Tuning a helical minibinder against a Mycobacteriales resolvase

An arginine with a glutamate close by marks one edge of this site, which is otherwise largely a helical surface of leucine, isoleucine and valine with a few polar residues mixed in. The target is a resolvase from Mycobacteriales, possibly just one domain of it, and the binder has 69 residues. All structures and binding effects here are computed estimates that would still need checking at the bench.

Target sequence: MVGDMKVIAYIRVSTRDQLAAHGPARQREAIIEWAKRNRHRIVAEVVEDVSGTVAPFEREAWLSTVDRCCAGEADGVVVSDLSRLSRDQVRLELTIEQMATCDAVLFSTSGEEQAMLDNPEDPQRKLIRTIMAAINEYDRAMIVQRMQAGRRIKKASGGYAGGQPPFGYRGGDSSGELVPDEAEQAVLARMRSLHSEGLATRAIADVINEEGLTTRKGGRWSSASVARLIRREPVT

Starting binder: DIDELLEKILEIFAEFYEEYGLDPEEDIKKIKKRLKYWLRFAPYGSFEAVINFLVDAYKLFARSLARKR

Structure prediction before any mutation:
Amino acid sequence: MVGDMKVIAYIRVSTRDQLAAHGPARQREAIIEWAKRNRHRIVAEVVEDVSGTVAPFEREAWLSTVDRCCAGEADGVVVSDLSRLSRDQVRLELTIEQMATCDAVLFSTSGEEQAMLDNPEDPQRKLIRTIMAAINEYDRAMIVQRMQAGRRIKKASGGYAGGQPPFGYRGGDSSGELVPDEAEQAVLARMRSLHSEGLATRAIADVINEEGLTTRKGGRWSSASVARLIRREPVT
Amino acid sequence: DIDELLEKILEIFAEFYEEYGLDPEEDIKKIKKRLKYWLRFAPYGSFEAVINFLVDAYKLFARSLARKR
Repeated sequence: MVGDMKVIAYIRVSTRDQLAAHGPARQREAIIEWAKRNRHRIVAEVVEDVSGTVAPFEREAWLSTVDRCCAGEADGVVVSDLSRLSRDQVRLELTIEQMATCDAVLFSTSGEEQAMLDNPEDPQRKLIRTIMAAINEYDRAMIVQRMQAGRRIKKASGGYAGGQPPFGYRGGDSSGELVPDEAEQAVLARMRSLHSEGLATRAIADVINEEGLTTRKGGRWSSASVARLIRREPVT
Repeated sequence: DIDELLEKILEIFAEFYEEYGLDPEEDIKKIKKRLKYWLRFAPYGSFEAVINFLVDAYKLFARSLARKR
């Protein structure tokens, strides 16, 4: 482990999740103890109130924190545990790779998590990076440049970048904002309810068409369009 | 060239499985099916689609590696 580094403490909380074990004071205490133990210097603290389901490269304060490291204010960022960033190894690996472009280092106060971070040859991490490299060779804009463009889009709108909103959502009062569309959400809920009862997508389409629940344009649902929506992740 | 990317990703999967003493046959079939799904949905050929594919690939490999141990 390398000593005498300058780090920014990153603390993530969610006002909707009031778990005491994840409170800002406990995270701060863990980070201070870690810095003392490893002889690192905490040069700033950033507290962000955002859901853990939001990817780090979509978090305004996180992106600003990384930019400060790239500008030379710090050598890296420390979190009390990696769940402050993501439980998703792929999004974590992408975040680490982005920080590495300017030699910024990610630390965790958890010894087990730090051992994983210190082992880039871990088979699972290697696989993610190797596939990412192949995709980047083919189309660099798909991952790396898209992450950077996401910063600009996120800053400007906090929502979708234009075009048609996904089914189930509509544009809000602010440009680029997505809000649930009550009528379309009801159709999605009906589809998912029927799916949970064991109906195949063709039968689901037949049922919702018979019930008069239409597509956005007033048309009939096909088996294929139902399947696509049932498998789609909710927009967050 | 999309087909080239597909074949390259499948090669990477097979190479990693073999490197760690795993039989890739069943998981290669699953990942190929998922890749073809991703490539066929051009309107969904977004950053999110790529990420979701990588998550699926990671989970398959991690599960196989855990079972060997």

The binder docks mainly through its first and third helices. Mutations are always in the binder, and residues numbered above 69 always belong to the target, whose lower-numbered residues I flag as they come up. Each variant is made from the running best, initially the starting binder, and compared with it.

Here F47R with L54E lowers predicted binding sharply. In the third helix, Phe47 lies against the target's Phe57, Ile143, Arg146 and Met147, while Leu54 covers Val90 and Ile131. The variant has no reliable docked structure. Burying two charges is a plausible cause, but their effects can't be separated.

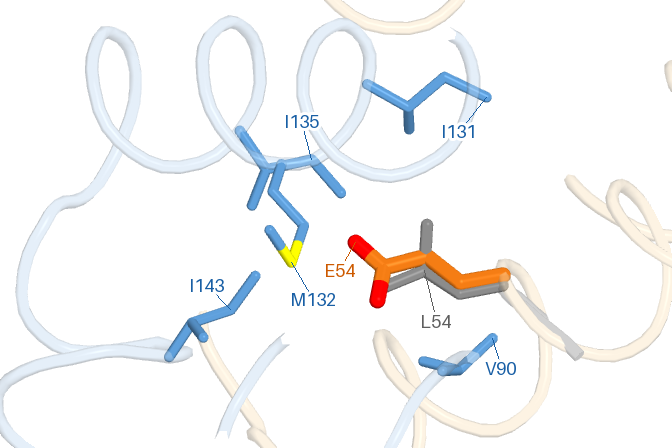
L54E laid onto the earlier pose, with the old side chain gray, the new one orange and target residues including Val90 and Ile131 blue. In every panel, a dashed line is a polar contact in that particular model; a bond that most other predictions lack is treated as absent in the text.

Under the I2V and L54E variant, interaction with the target is expected to be strongly disfavoured. Ile2, in the first helix, normally rests on Tyr138, but again no trustworthy complex emerges. The mutation shared with the previous variant suggests that a carboxylate is unwelcome beside Val90 and Ile131.

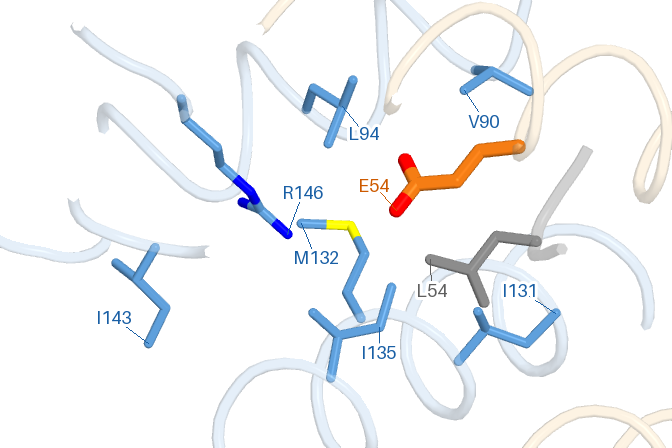
L54E among target Val90, Leu94, Ile131 and Met132.

Once Y20G and A57I are in place, the binder is predicted to hold the target far more loosely, and its placement becomes uncertain. Tyr20 in the first helix sits on Pro123, while Ala57 in the third only grazes Leu127 and Ile131. Glycine removes the ring and tends to destabilise helices, so it is a reasonable suspect.

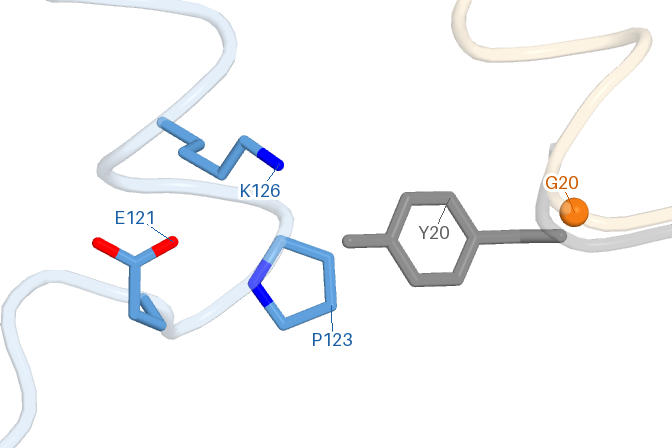
Y20G laid onto the earlier pose, near target Glu121, Pro123 and Lys126.

Incorporating Y44W leaves predicted affinity about the same. Tyr44, on the second helix, only brushes Arg228, and tryptophan finds no lasting partner. The binder shifts and its Trp38 leaves Met142, suggesting that neither contact matters much.

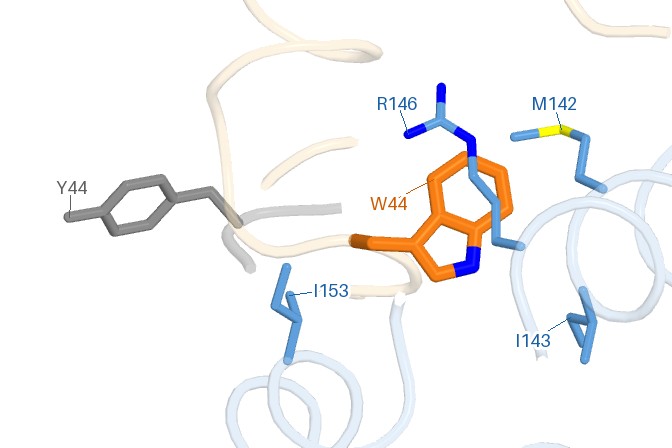
Y44W with target Met142, Ile143, Arg146 and Ile153.

The modelled interface for I2M is likely on a par with that of the running best. Methionine keeps the packing on Tyr138 and adds a backbone hydrogen bond to it, with no evident benefit, so Ile2 stays.

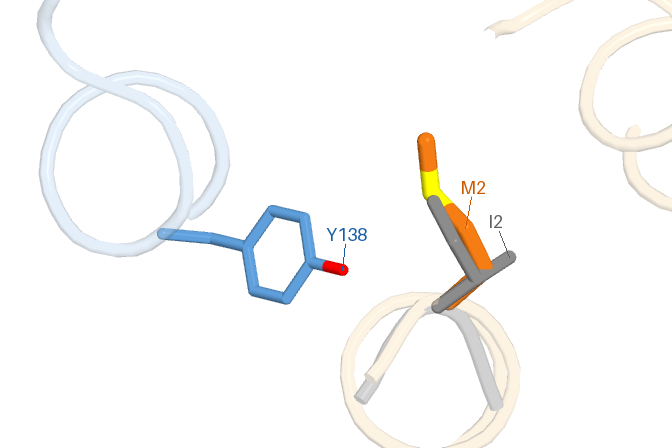
I2M beside target Tyr138.

Here L54T with A57L raises predicted binding, and the pair becomes the running best. Thr54 retains Val90 and Ile131 and adds Met132, while Leu57 still only skims Leu127 and Ile131. The binder resettles, bringing its Phe47 onto Met142, Val50 onto Ile135 and Val55 onto Asp88, while Trp38 loses Met142 and Ile51 loses Leu94. A smaller residue one turn from a larger one may seat the helix better, though neither can take the credit alone.

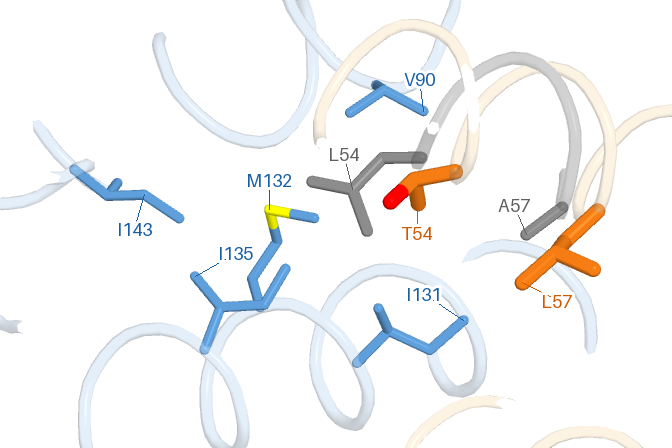
L54T and A57L with target Val90, Ile131, Met132 and Ile135.

With F13Y and N52R, the modelled interaction is heavily disfavoured. Tyr13 in the first helix presses more fully on Leu127 than phenylalanine does, and Arg52 gives up the asparagine's light touch on Arg91. Binder Ile51 and Val55 also come off Val90 and Asp88, respectively. Repulsion between the arginines could be responsible, as could a hydroxyl in a greasy spot.

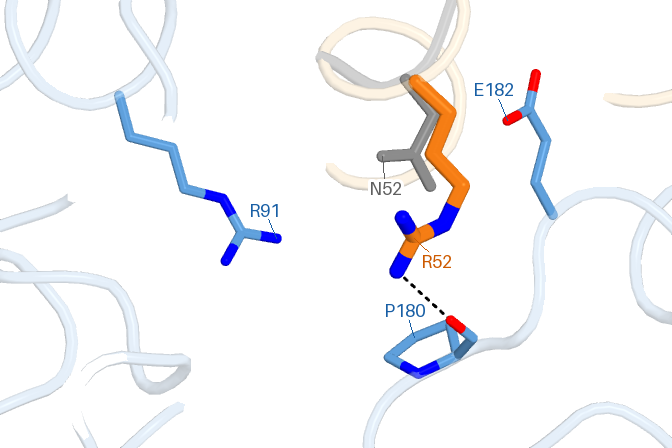
N52R with target Arg91, Pro180 and Glu182.

Once Y58L and A62Q are made in the third helix, the predicted grip is much looser. Leu58 reaches the same Gln89, Gln124 and Ile128 as tyrosine, but Gln62 hardly meets Gln124, where alanine fits closely, and the binder moves. Leucine offers the two target glutamines no polar group, and position 62 may be short of room.

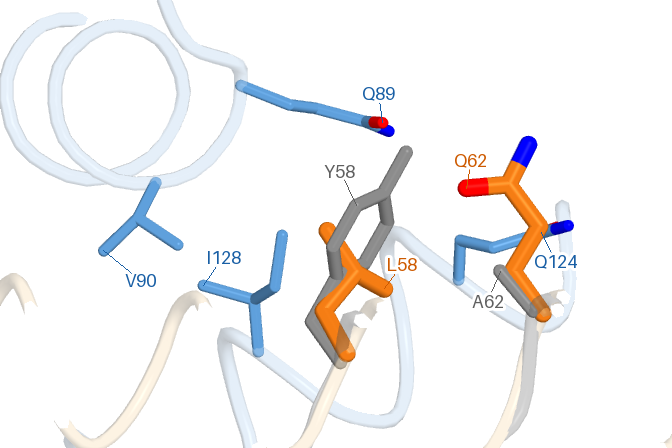
Y58L and A62Q with target Gln89, Val90, Gln124 and Ile128.

Incorporating L5Q and A62L is expected to reduce affinity greatly. Leu5 in the first helix lies on Ile135 and Tyr138, whereas glutamine moves over to Glu137. Leu62 keeps only a faint contact with Gln124. Lost hydrophobic cover may contribute, and a larger residue at 62 again accompanies a displaced binder.

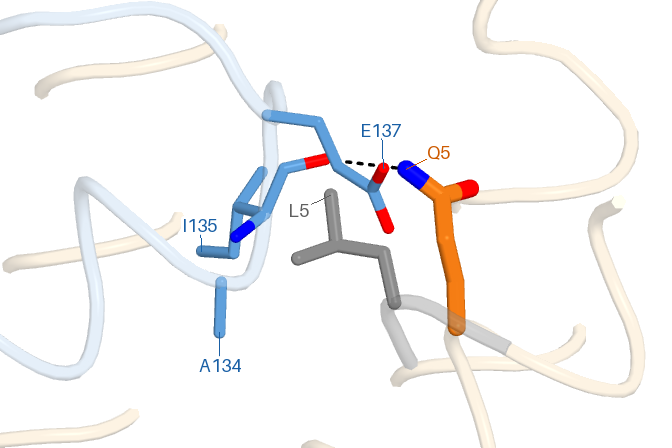
L5Q near target Ala134, Ile135 and Glu137.

For F47M, the computed interface is likely worse than that of the running best. Phe47 spans the target's Phe57, Met142, Ile143 and Arg146, and methionine keeps only Ile143. A flexible hydrophobic chain apparently can't replace the broad face of the ring.

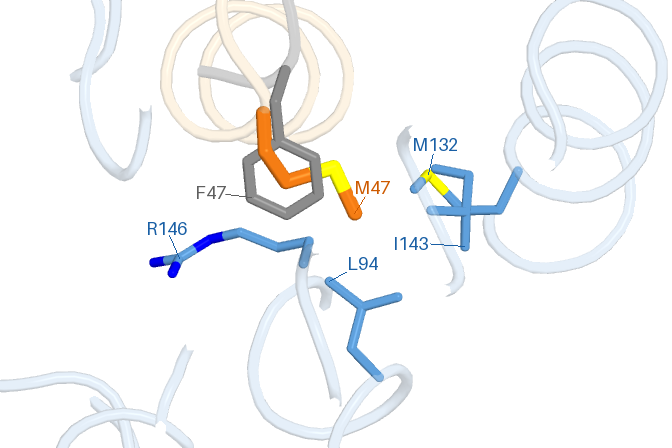
F47M with target Leu94, Met132, Ile143 and Arg146.

Here F61L lowers predicted binding by a wide margin. Phe61, late in the third helix, covers Pro123, Gln124 and Leu127, and leucine no longer reaches the proline. Aromatic rings stack well on proline, which may explain why such a conservative mutation costs so much.

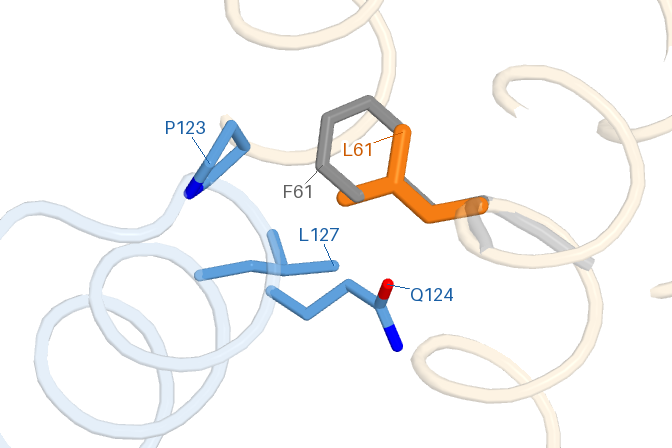
F61L against target Pro123, Gln124 and Leu127.

Under the I12W and Y20W variant, binding is predicted to be strongly disfavoured. In the running best, Ile12 fits against Thr130 and Ile131, and Tyr20 against Pro123. Two indoles may overcrowd this face of the first helix, but without a dependable structure that remains a guess.

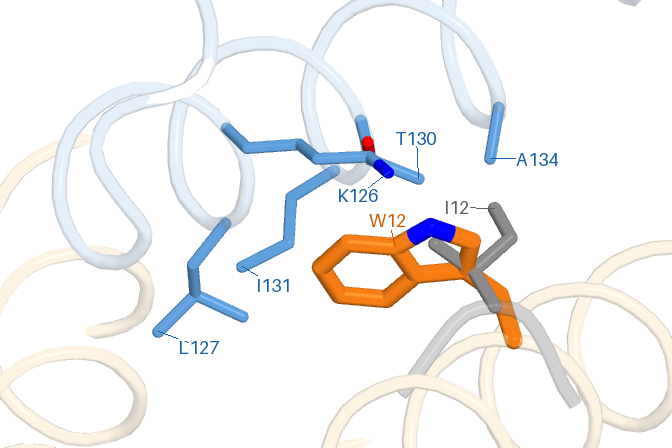
I12W with target Leu127, Thr130, Ile131 and Ala134.

Once V50W and L65M go into the third helix, the binder is predicted to bind more tightly, and both are carried forward. Trp50 keeps valine's partners, Ile135 and Met142, and Met65 stays on Pro123. Elsewhere, binder Leu5 gains Ala134 and Ile51 regains Leu94, while Ile2 loses a backbone hydrogen bond to Tyr138. Tryptophan may fill the space more completely, but the contacts don't say which mutation helps.

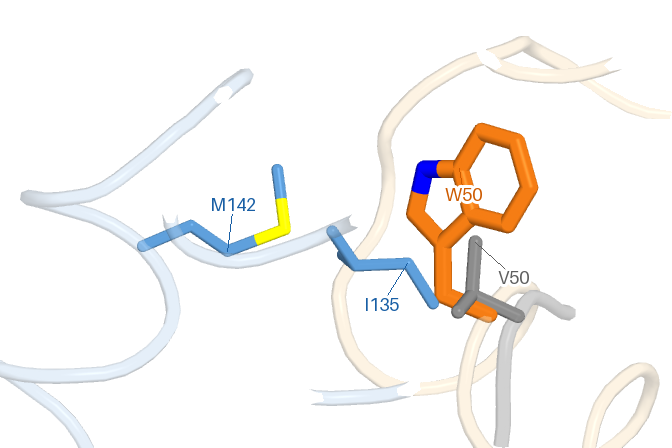
V50W beside target Ile135 and Met142.

Incorporating E48D and N52Q makes little difference to computed affinity, so neither is kept. Like the glutamate it replaces, Asp48 forms a salt bridge with Arg91 while sitting near the like charge of the target's Glu58. Gln52 drops the hydrogen bond that Asn52 now makes to Arg91, which suggests that bond is dispensable.

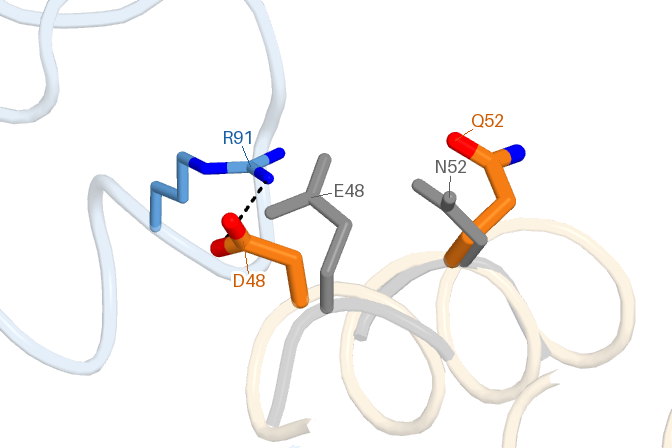
E48D and N52Q with target Arg91.

The predicted interface for Y58H is likely better than that of the running best, so histidine stays. It preserves the packing on Gln89, Gln124 and Ile128 and adds hydrogen bonds to both glutamines. A compact polar ring seems to suit these amides well enough to outweigh the contacts that lapse, namely binder Phe47 on Met142, Ile51 on Val90 and Ala62 on Gln124.

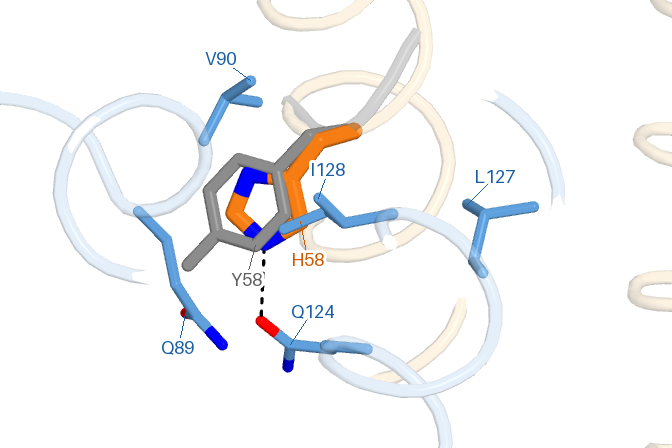
Y58H among target Gln89, Gln124 and Ile128.

Here F61Q with M65F lowers modelled binding steeply. Gln61 holds Leu127 but loses Pro123 and Gln124, and Phe65 fails to keep methionine's contact with Pro123. As the binder shifts, its Phe16 trades Lys126 and Thr130 for the proline. Given F61L, losing the ring at 61 could be enough, although M65F may add to the damage.

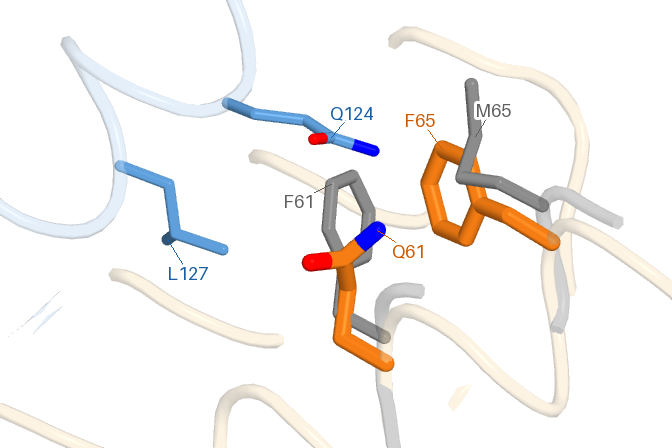
F61Q and M65F with target Gln124 and Leu127.

With T54V and H58S, the interaction is expected to be disfavoured. Valine meets the same Val90, Ile131 and Met132 as threonine. Serine keeps Ile128 and has a backbone hydrogen bond to Gln124, but loses Gln89 altogether. That points toward the shorter side chain at 58, without isolating it.

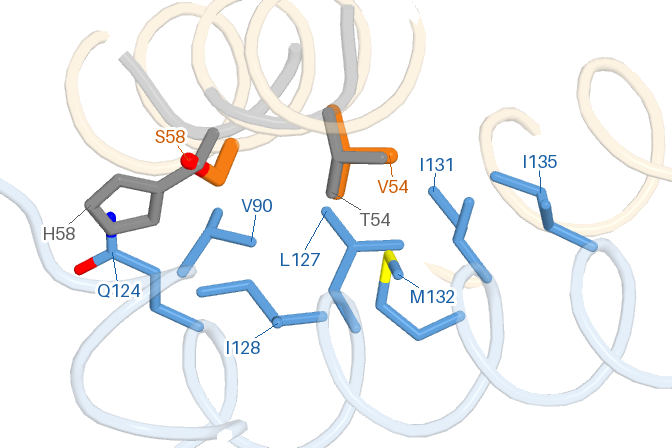
H58S and T54V with target Val90, Gln124, Ile128 and Ile131.

Once L57I is made, the binder is predicted to bind much as before, and Leu57 is retained. Both isomers rest on Ile131, and a new hydrogen bond from binder Trp50 to Asp139 brings no clear gain. Tolerance of isoleucine here hints that Y20G was the trouble in its pairing with A57I, though the background has changed.

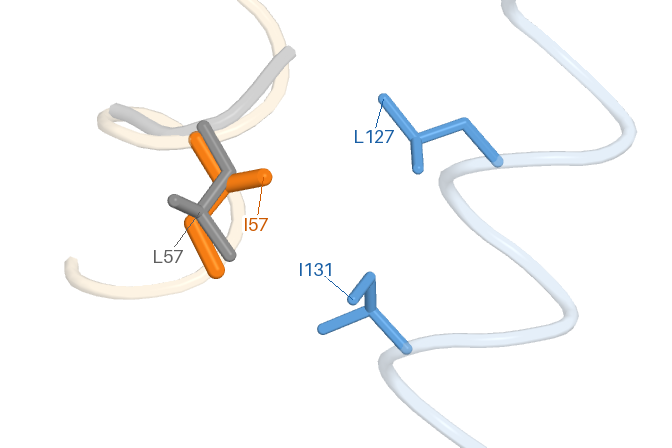
L57I beside target Leu127 and Ile131.

The best design overall carries V50W, L54T, A57L, Y58H and L65M. It is predicted to bind far better than the starting binder, and its interface is modelled with confidence.

Final binder: DIDELLEKILEIFAEFYEEYGLDPEEDIKKIKKRLKYWLRFAPYGSFEAWINFTVDLHKLFARSMARKR

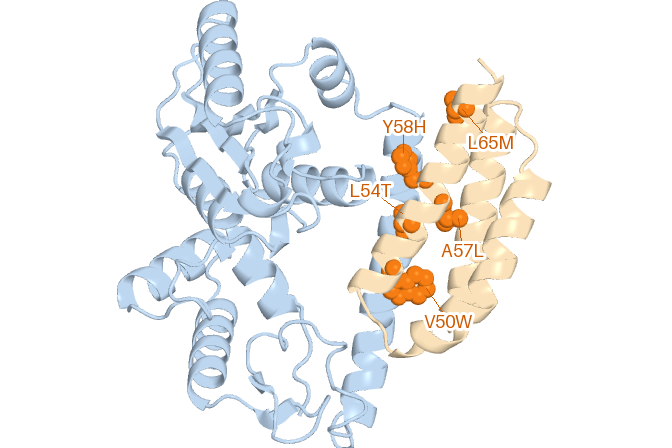
The whole final complex, with the target pale blue, the binder pale orange and side chains that differ from the start as orange spheres.

What the predictions favour is hydrophobic cover along the target from Pro123 to Tyr138. The binder's first helix supplies Ile2, Leu5, Ile9, Ile12, Phe16 and Tyr20, and its third adds Trp50, Leu57, Phe61 and Met65. The clearest preferences, each from a single mutation, are phenylalanine at 61 over Pro123, phenylalanine at 47, which ends up against Met132, and histidine at 58 to bridge Gln89 and Gln124. Threonine at 54 with leucine at 57, and tryptophan at 50 with methionine at 65, are supported only as pairs. Either acid at 48 can partner Arg91, and positions 2, 44 and 57 accept similar replacements.

The predictions argue against giving up the rings at 47 and 61. Less directly, because the evidence comes from paired mutations, they also disfavour a charge at 54, a polar residue at 5, arginine at 52 with tyrosine at 13, leucine or serine at 58, glycine at 20, tryptophans at 12 and 20, and bulky replacements for Ala62.